# Substitutions in an antibody Fv against mouse laminin gamma-3

The starting design is an antibody Fv that settles into no reliable modelled position on its target, mouse laminin subunit gamma-3 (Lamc3). All structures and binding outcomes here are computational estimates, and none has been measured.

Target: HIRSDFRHGAGGWQIRSMGVSKRPLQWSQSGLLLGLRGGEELSAPKKFLGDQRLSYGQPVILTLQVPPGGSPPPIQLRLEGAGLALSLRPSSLPSPQDTRQPRRVQLQFLLQETSEEAESPLPTFHFQRLLSNLTALSIWTSGQGPGHSGQVLLCEVQLTSAWPQRELAPPASWVET

Starting design: VH: EVQLVESGGGLVQPGGSLRLSCAASGFTVSRYYMNWVRQAPGKGLEWVSIISSGGSTYYASWAKGRFTISRDNSKNTLYLQMNSLRAEDTAVYYCARSGRYWDSGMDVWGQGTLVTVSS VL: AYDMTQSPSTLSASVGDRVTITCQASQSIGSWLAWYQQKPGKAPKLLIHKASSLESGVPSRFKGSGSGTEFTLTISSLQPDDFATYYCQQYYSYSPETYTFGGGTKVEIK

Predicted starting complex, target first:
């Protein structure tokens, strides 16, 4: 597994924007402040990138801290690799809770094709090609500015792997860029 | 062809129970978000319950504790168990498929099954 | 709760008219809104999701717009097949307990 837990800094995560003024990330031992503006994405460091085919069919897990009475904002996980790009939505809904205390929730993003019509294998080819040379992994929300009541923190990002790294060889059928 | 067919509706006394079934064909129920939506005679649509592709279940506040959504993956079938039924539960009950994620609308609907609760 | 106020409740129009239906959310729902068409005795049919994304097979005369709290469904040239009741539905947040439909708009022939 590959993870960022933000206990010792922003973990190499950066705001990626179409370039008005750059903003510094706000972070604490509890996590990164997830207060993105329109057009901004939170971009992962290099350790999440490269050949990540072991993570096919596995989740990326985001752990958030949500303020009292709040819910996580709509979040998408954006992937770019091998000349392809796609956005993922969480594979499950968060637990509905009305709490007076800050709480931690997990969002899971399954690294697998989401064809709506069938169990067709066609999308599998493109997703695994994307993971063969991942060049960007980013978090974004649906355009709400910072300053909702309370602040949502990103506490952990984990990229899950199906097998120990040393057992892998690329399948001969993978398309290379 | 993608299709949903509800069954199990009928007449029931207040306080009674009923289990609705929704048989799916042309797709695998466990890969999609599946919903129940009801419509009282002459009224609008009201969301009842959802089961996520991962199996998490959620309910409208008025249904929680009385209604249970479930599925049987071997039969490719969605269920709604309704307990402690009241006259205001009288409606046509639809099952409906959302996308593989919560963020798409309900793109496949059954024709509905009528539940009548009367004394 | 995310209440949806849909207007008008009934609308009379002629074939060829431009028709606009409005939904107002009590709180911002971003773009997490769908539009459905329902004819008497039939199940609803999804027209638009994410406020403006047209479903496959839906005629291009249907157009969704808006974000935040105010949303519209426009039929650019009303056809005989379009006389029906239309519902908006919000599905904002990962907490579906708050999902709600608007009250509906019946589009009738003038």
């Amino acid at each position: 597994h590959i993870r960022s837990d933000f206990r010792h800094g922003a973990g190499g995560w950066q705001i990626r924007s179409m370039g008005v003024s750059k903003r510094p990330l706000q972070w604490s031992q509890s996590g990164l402040l997830l207060g993105l503006r329109g057009g901004e994405e939170l971009s992962a460091p290099k350790k999440f990138l490269g050949d990540q085919r072991l993570s096919y069919g596995q989740p990326v897990i985001l752990t958030l801290q949500v303020p009292p009475g709040g819910s996580p904002p709509p979040i998408q996980l954006r992937l770019e690799g091998a000349g392809l790009a796609l956005s993922l939505r969480p594979s499950s809904l968060p637990s509905p809770q009305d709490t007076r205390q800050p709480r931690r929730v997990q969002l899971q993003f399954l690294l697998q094709e989401t064809s709506e019509e069938a169990e067709s294998p066609l999308p599998t080819f493109h997703f695994q090609r994307l993971l063969s040379n991942l060049t960007a992994l980013s978090i974004w929300t649906s355009g709400q500015g910072p300053g909702h009541s309370g602040q949502v923190l990103l506490c952990e990002v984990q990229l899950t792997s199906a097998w120990p790294q040393r057992e892998l060889a690329p399948p001969a059928s993978w398309v290379e860029t | 062809e993608v299709q949903l067919v509800e069954s199990g509706g009928g007449l029931v006394q207040p306080g009674g129970s009923l289990r609705l079934s929704c048989a799916a064909s042309g797709f695998t129920v466990s890969r999609y978000y599946m919903n129940w939506v009801r419509q009282a005679p002459g009224k609008g649509l009201e969301w009842v319950s959802i089961i996520s592709s991962g199996g998490s279940t959620y309910y409208a506040s008025w249904a929680k504790g009385r209604f249970t959504i479930s599925r049987d993956n071997s039969k490719n079938t969605l269920y709604l168990q309704m307990n402690s039924l009241r006259a205001e539960d009288t409606a046509v009950y639809y099952c409906a498929r959302s996308g593989r994620y919560w963020d798409s609308g309900m793109d496949v609907w059954g024709q509905g099954t009528l539940v009548t609760v009367s004394s | 709760a995310y209440d949806m106020t849909q207007s008008p409740s009934t609308l009379s129009a002629s074939v060829g008219d431009r028709v606009t239906i409005t939904c107002q959310a009590s709180q911002s729902i971003g773009s997490w809104l769908a539009w459905y068409q329902q004819k008497p005795g039939k199940a609803p049919k999804l027209l638009i999701h994410k406020a403006s994304s047209l479903e496959s097979g839906v005629p291009s005369r249907f157009k969704g717009s808006g974000s935040g709290t105010e949303f519209t469904l426009t039929i650019s040239s009303l056809q005989p097949d379009d006389f029906a009741t239309y519902y908006c539905q919000q599905y904002y947040s990962y907490s579906p307990e708050t999902y709600t439909f608007g009250g509906g708009t019946k589009v009738e022939i003038k």

Binder residues are labelled VH or VL and numbered sequentially along each chain, not by an antibody scheme. Each variant is built on and compared with the template, the best design so far.

## VH G99->P and S104->T

Do a proline and a threonine in CDR-H3 help?

Prediction: The outlook stays equally poor. Proline restricts the backbone and threonine adds a methyl group, but no dependable binding arrangement emerges. The starting design remains the template.

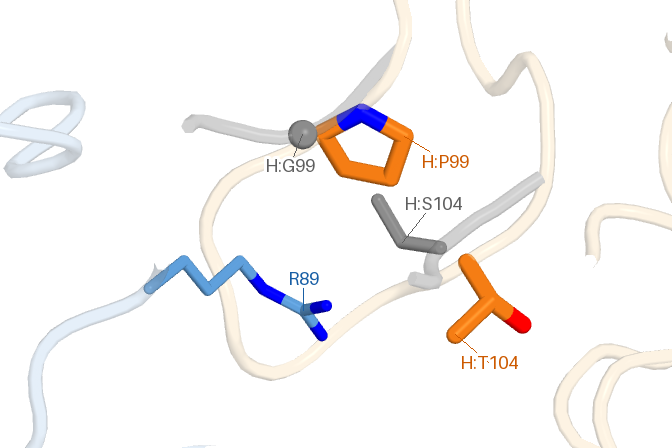
VH G99->P and S104->T near target R89, with the old binder overlaid on the new pose, old side chains gray, new ones orange and target residues blue. Only one of the repeated predictions is pictured each time, with dashes for its possible hydrogen bonds; a bond that most other predictions lack is treated as absent in the text.

## VH Y58->V, R100->D, Y101->L and W102->N

What happens when four large side chains in CDR-H2 and CDR-H3 shrink?

Prediction: No benefit is expected. With three aromatics removed and a charge reversed, the Fv's placement is still uncertain, and the template stays.

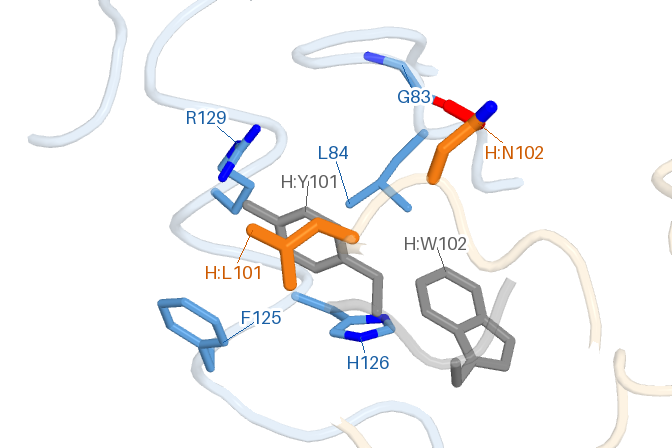
VH Y101->L and W102->N near target L84, F125, H126 and R129, with the old binder overlaid.

## VH R100->Y and Y101->R

Does swapping these neighbors matter?

Prediction: The modelled interaction is as poor as before. Reordering the charge and the ring yields no trustworthy contacts to interpret, and the swap is dropped.

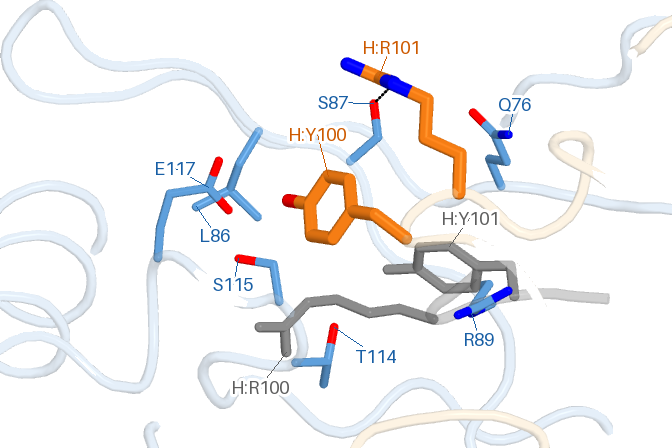
VH R100->Y and Y101->R near target Q76, R89 and E117, with the old binder overlaid.

## VH S98->E, Y101->S, D103->Y and S104->E

What comes of redistributing acidic and aromatic side chains along CDR-H3?

Prediction: The modelled interaction gets much stronger, and this variant becomes the template. The Fv now has a defined site. VH E98 forms a salt bridge with target R89, while VH Y103 lies against target P74, I75 and R89 and hydrogen-bonds to the backbone of target I75. VH S101 only grazes the target, and VH E104 has no lasting contact. Charge pairing and ring packing plausibly explain the gain, though the four substitutions cannot be separated.

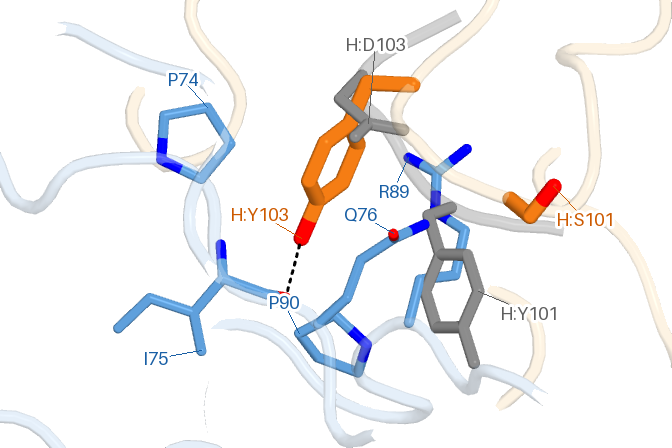
VH Y101->S and D103->Y near target P74, I75, Q76 and R89, with the old binder overlaid.

## VH R31->S

Does CDR-H1 respond to a shorter, uncharged side chain?

Prediction: Little changes, and the template keeps arginine. Either residue rests against target T114, suggesting that this contact needs no positive charge.

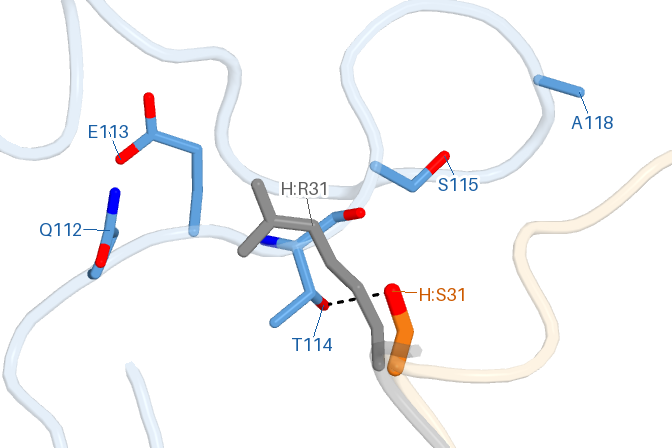
VH R31->S near target E113, T114 and S115.

## VH I50->F, VH S101->K and VL Y94->F

How do two phenylalanines and a lysine fare?

Prediction: Together they are expected to help greatly, and all three enter the template. VH F50 reaches target L93, whereas isoleucine had no stable contact. VL F94 sits against the same leucine, as tyrosine did. VH K101 merely brushes target S87. A more hydrophobic enclosure for target L93 may outweigh the lost hydrogen bond from VH Y58 to its backbone, but no substitution is tested alone.

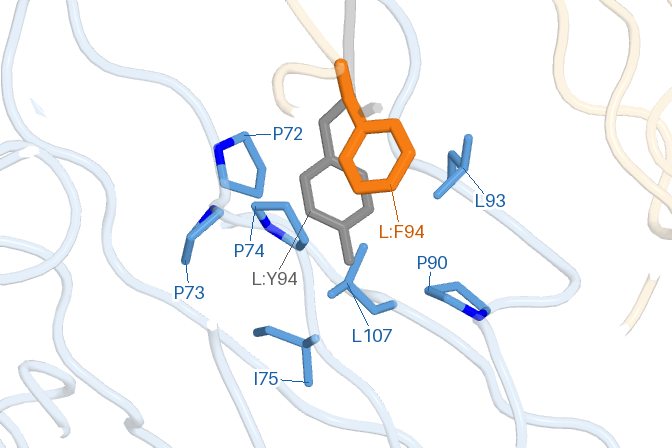
VL Y94->F near target P72, L93 and L107.

## VH V108->I, VL S95->E and VL T100->A

What does a CDR-L3 glutamate do alongside two modest size changes?

Prediction: The modelled interaction holds about level, so the template stands. Where serine skimmed target S71, VL E95 hydrogen-bonds to it through its own backbone, touches target P72 and forms a salt bridge with target R103. The other two positions make no consistent contact. Packing lost by VH Y58 and Y103 may offset these additions.

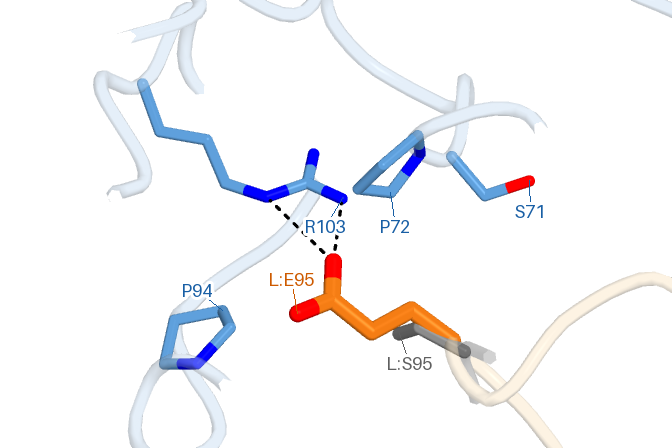
VL S95->E near target S71, P72 and R103.

## VL S95->E and T98->D

What if that glutamate comes with a nearby aspartate?

Prediction: The pair is expected to hurt badly and is discarded. VL E95 again pairs with target R103, but the Fv shifts position. VL residue 98 has no steady contact before or after, so the contacts leave the loss unexplained. Two nearby negative charges might distort the loop.

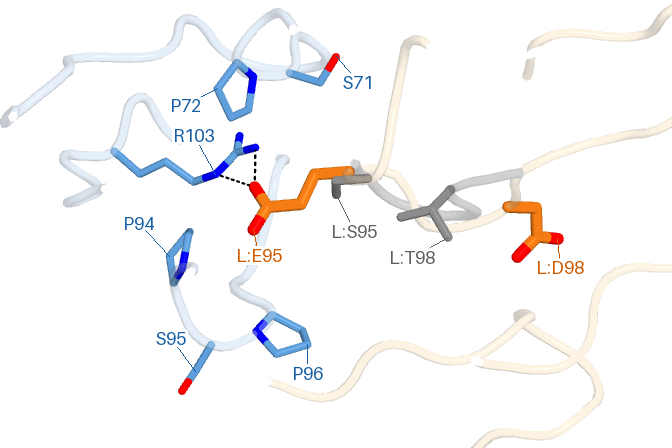
VL S95->E and T98->D near target S71, P96 and R103.

## VH K101->S, VH V108->I and VL Y99->H

How does restoring serine work with isoleucine and histidine elsewhere?

Prediction: The modelled interaction gets weaker, and the template is unchanged. VH S101 gains hydrogen bonds to target Q76 and S87, VL H99 loses tyrosine's faint contact with target R89, and VH I108 stays off the interface. The Fv also moves, separating VH R31 from target T114. The cause is unclear, but extra hydrogen bonds evidently do not guarantee improvement.

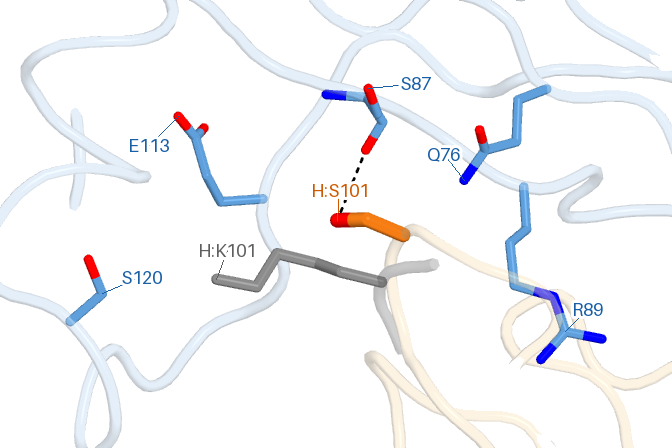
VH K101->S near target Q76, S87 and R89.

## VL K50->R, S95->E and T100->A

What happens when the CDR-L3 glutamate and alanine accompany a CDR-L2 arginine?

Prediction: This combination is expected to help and becomes the template. VL E95 again engages target S71 and R103. VL R50 gives up lysine's glancing contact with target Q76, and VL A100 has no stable target partner. Elsewhere, VH R100 gains hydrogen bonds to the backbone of target S115 and E116. Because the salt bridge also appears in a neutral variant and a much weaker one, the benefit probably depends on the combination, perhaps through loop positioning.

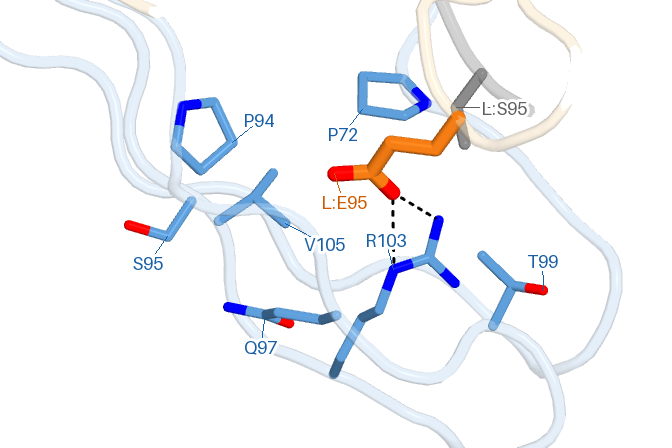
VL S95->E near target P72, P94 and R103.

## VH Y33->E, G54->H and Y103->W

What follows from changing all three VH loops together?

Prediction: The modelled interaction gets far weaker, and none of these is kept. The Fv no longer docks convincingly. In the template, VH Y33 lies against target R89 and L93, and VH Y33, G54 and Y103 hydrogen-bond to the target backbone at P90, S91 and I75, respectively. Glutamate removes a ring, while histidine and tryptophan add bulk. Any of these could spoil the fit.

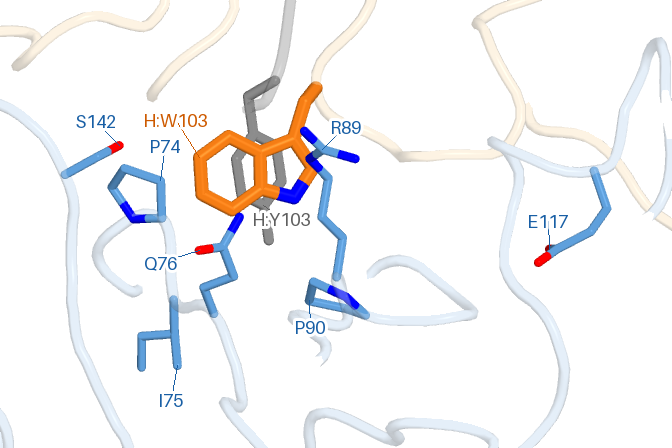
VH Y103->W near target P74, I75, R89 and P90.

## VH M106->F and V108->I

Do larger hydrophobic residues at the base of CDR-H3 matter?

Prediction: Essentially no change is expected, and the template is retained. Neither position steadily touches the target, before or after. VH E98 loses its salt bridge to target R89, but new hydrogen bonds to that arginine from the backbones of VH R100 and K101 may compensate.

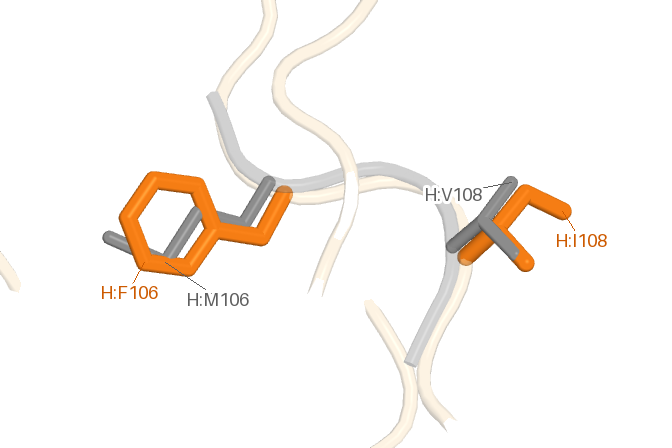
VH M106->F and V108->I, with no target residue close enough to draw.

## VH Y103->F

What does removing this tyrosine's hydroxyl do?

Prediction: It is expected to hurt, so tyrosine stays. The hydrogen bond to the target I75 backbone disappears, the Fv shifts, and the ring leaves target P74, I75, R89 and P90 for target Q76 and W140. This lone substitution suggests that the hydroxyl helps secure the ring. New salt bridges from VH R100 to target E116 and E117 apparently do not make up the loss.

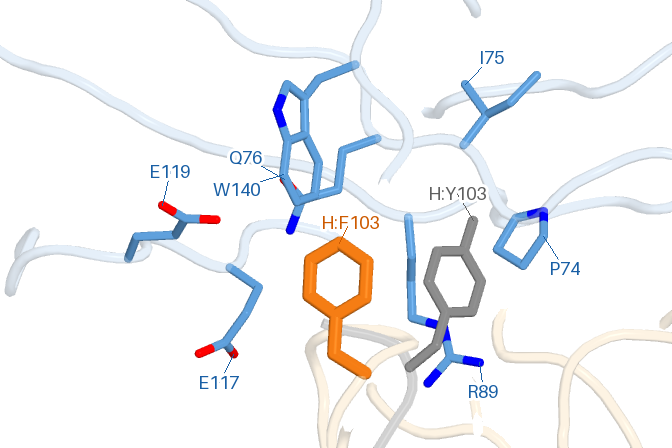
VH Y103->F near target I75, Q76, R89 and W140.

## VH Y103->F and VL P96->N

How does that phenylalanine fare with an asparagine in CDR-L3?

Prediction: Again the modelled interaction gets weaker, and the template holds. This time VH F103 keeps tyrosine's packing partners but still lacks its hydrogen bond, which supports a role for the hydroxyl. VL N96 may also contribute, since it only grazes target T99, where proline packed.

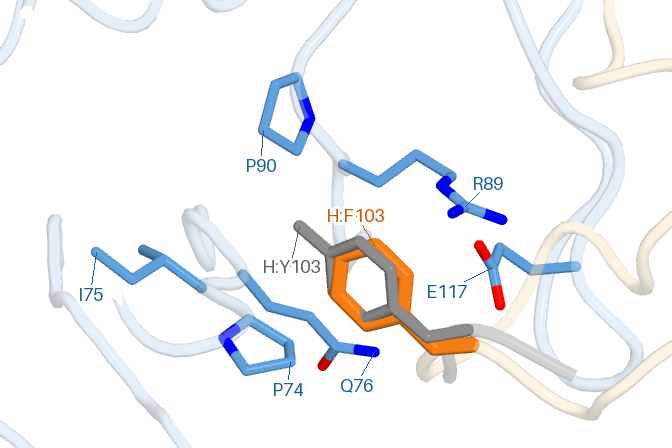
VH Y103->F near target P74, I75, R89 and P90.

## The final design

The best design overall is the variant that adds VL K50->R, S95->E and T100->A. Relative to the start, it also carries VL Y94->F and VH I50->F, S98->E, Y101->K, D103->Y and S104->E. Its modelled interaction is far stronger than the starting design's, and its interface is predicted with moderate confidence.

Final design: VH: EVQLVESGGGLVQPGGSLRLSCAASGFTVSRYYMNWVRQAPGKGLEWVSFISSGGSTYYASWAKGRFTISRDNSKNTLYLQMNSLRAEDTAVYYCAREGRKWYEGMDVWGQGTLVTVSS VL: AYDMTQSPSTLSASVGDRVTITCQASQSIGSWLAWYQQKPGKAPKLLIHRASSLESGVPSRFKGSGSGTEFTLTISSLQPDDFATYYCQQYYSFEPETYAFGGGTKVEIK

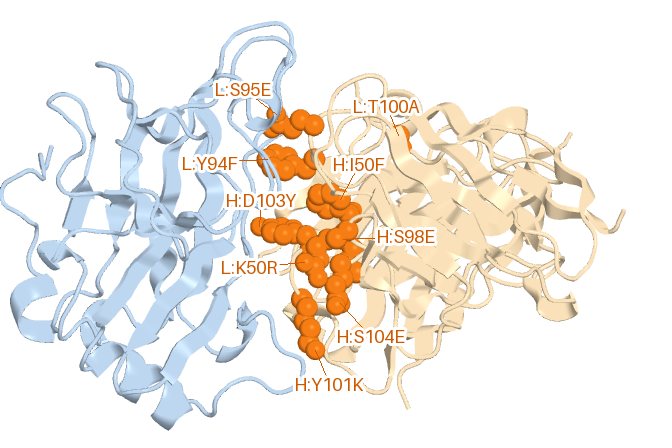
The final complex, with the target pale blue, the binder pale orange and side chains that differ from the start as orange spheres.

## What this target wants from a binder

The predictions favor aromatic side chains against the target's proline-rich loops, supported by hydrogen bonds to its backbone. The clearest case is tyrosine at VH 103, whose ring covers target P74, R89 and P90 while its hydroxyl appears to anchor to target I75. VH Y33, F50 and Y58 and VL F94 surround target L93, and VL W32 and Y92 meet target P74, though their individual contributions are untested.

The favored design also places glutamates at VH 98 and VL 95, opposite target R89 and R103, although neither salt bridge alone decides the outcome. VH R100 holds the target backbone from T114 to E116, and the small VH G54 lies beside target S91.

VH 31, 106 and 108 appear to tolerate the substitutions tried, without gain. The predictions argue against phenylalanine at VH 103, against combining VL E95 with VL D98, and against replacing VH Y33, G54 and Y103 together with charged or bulkier residues.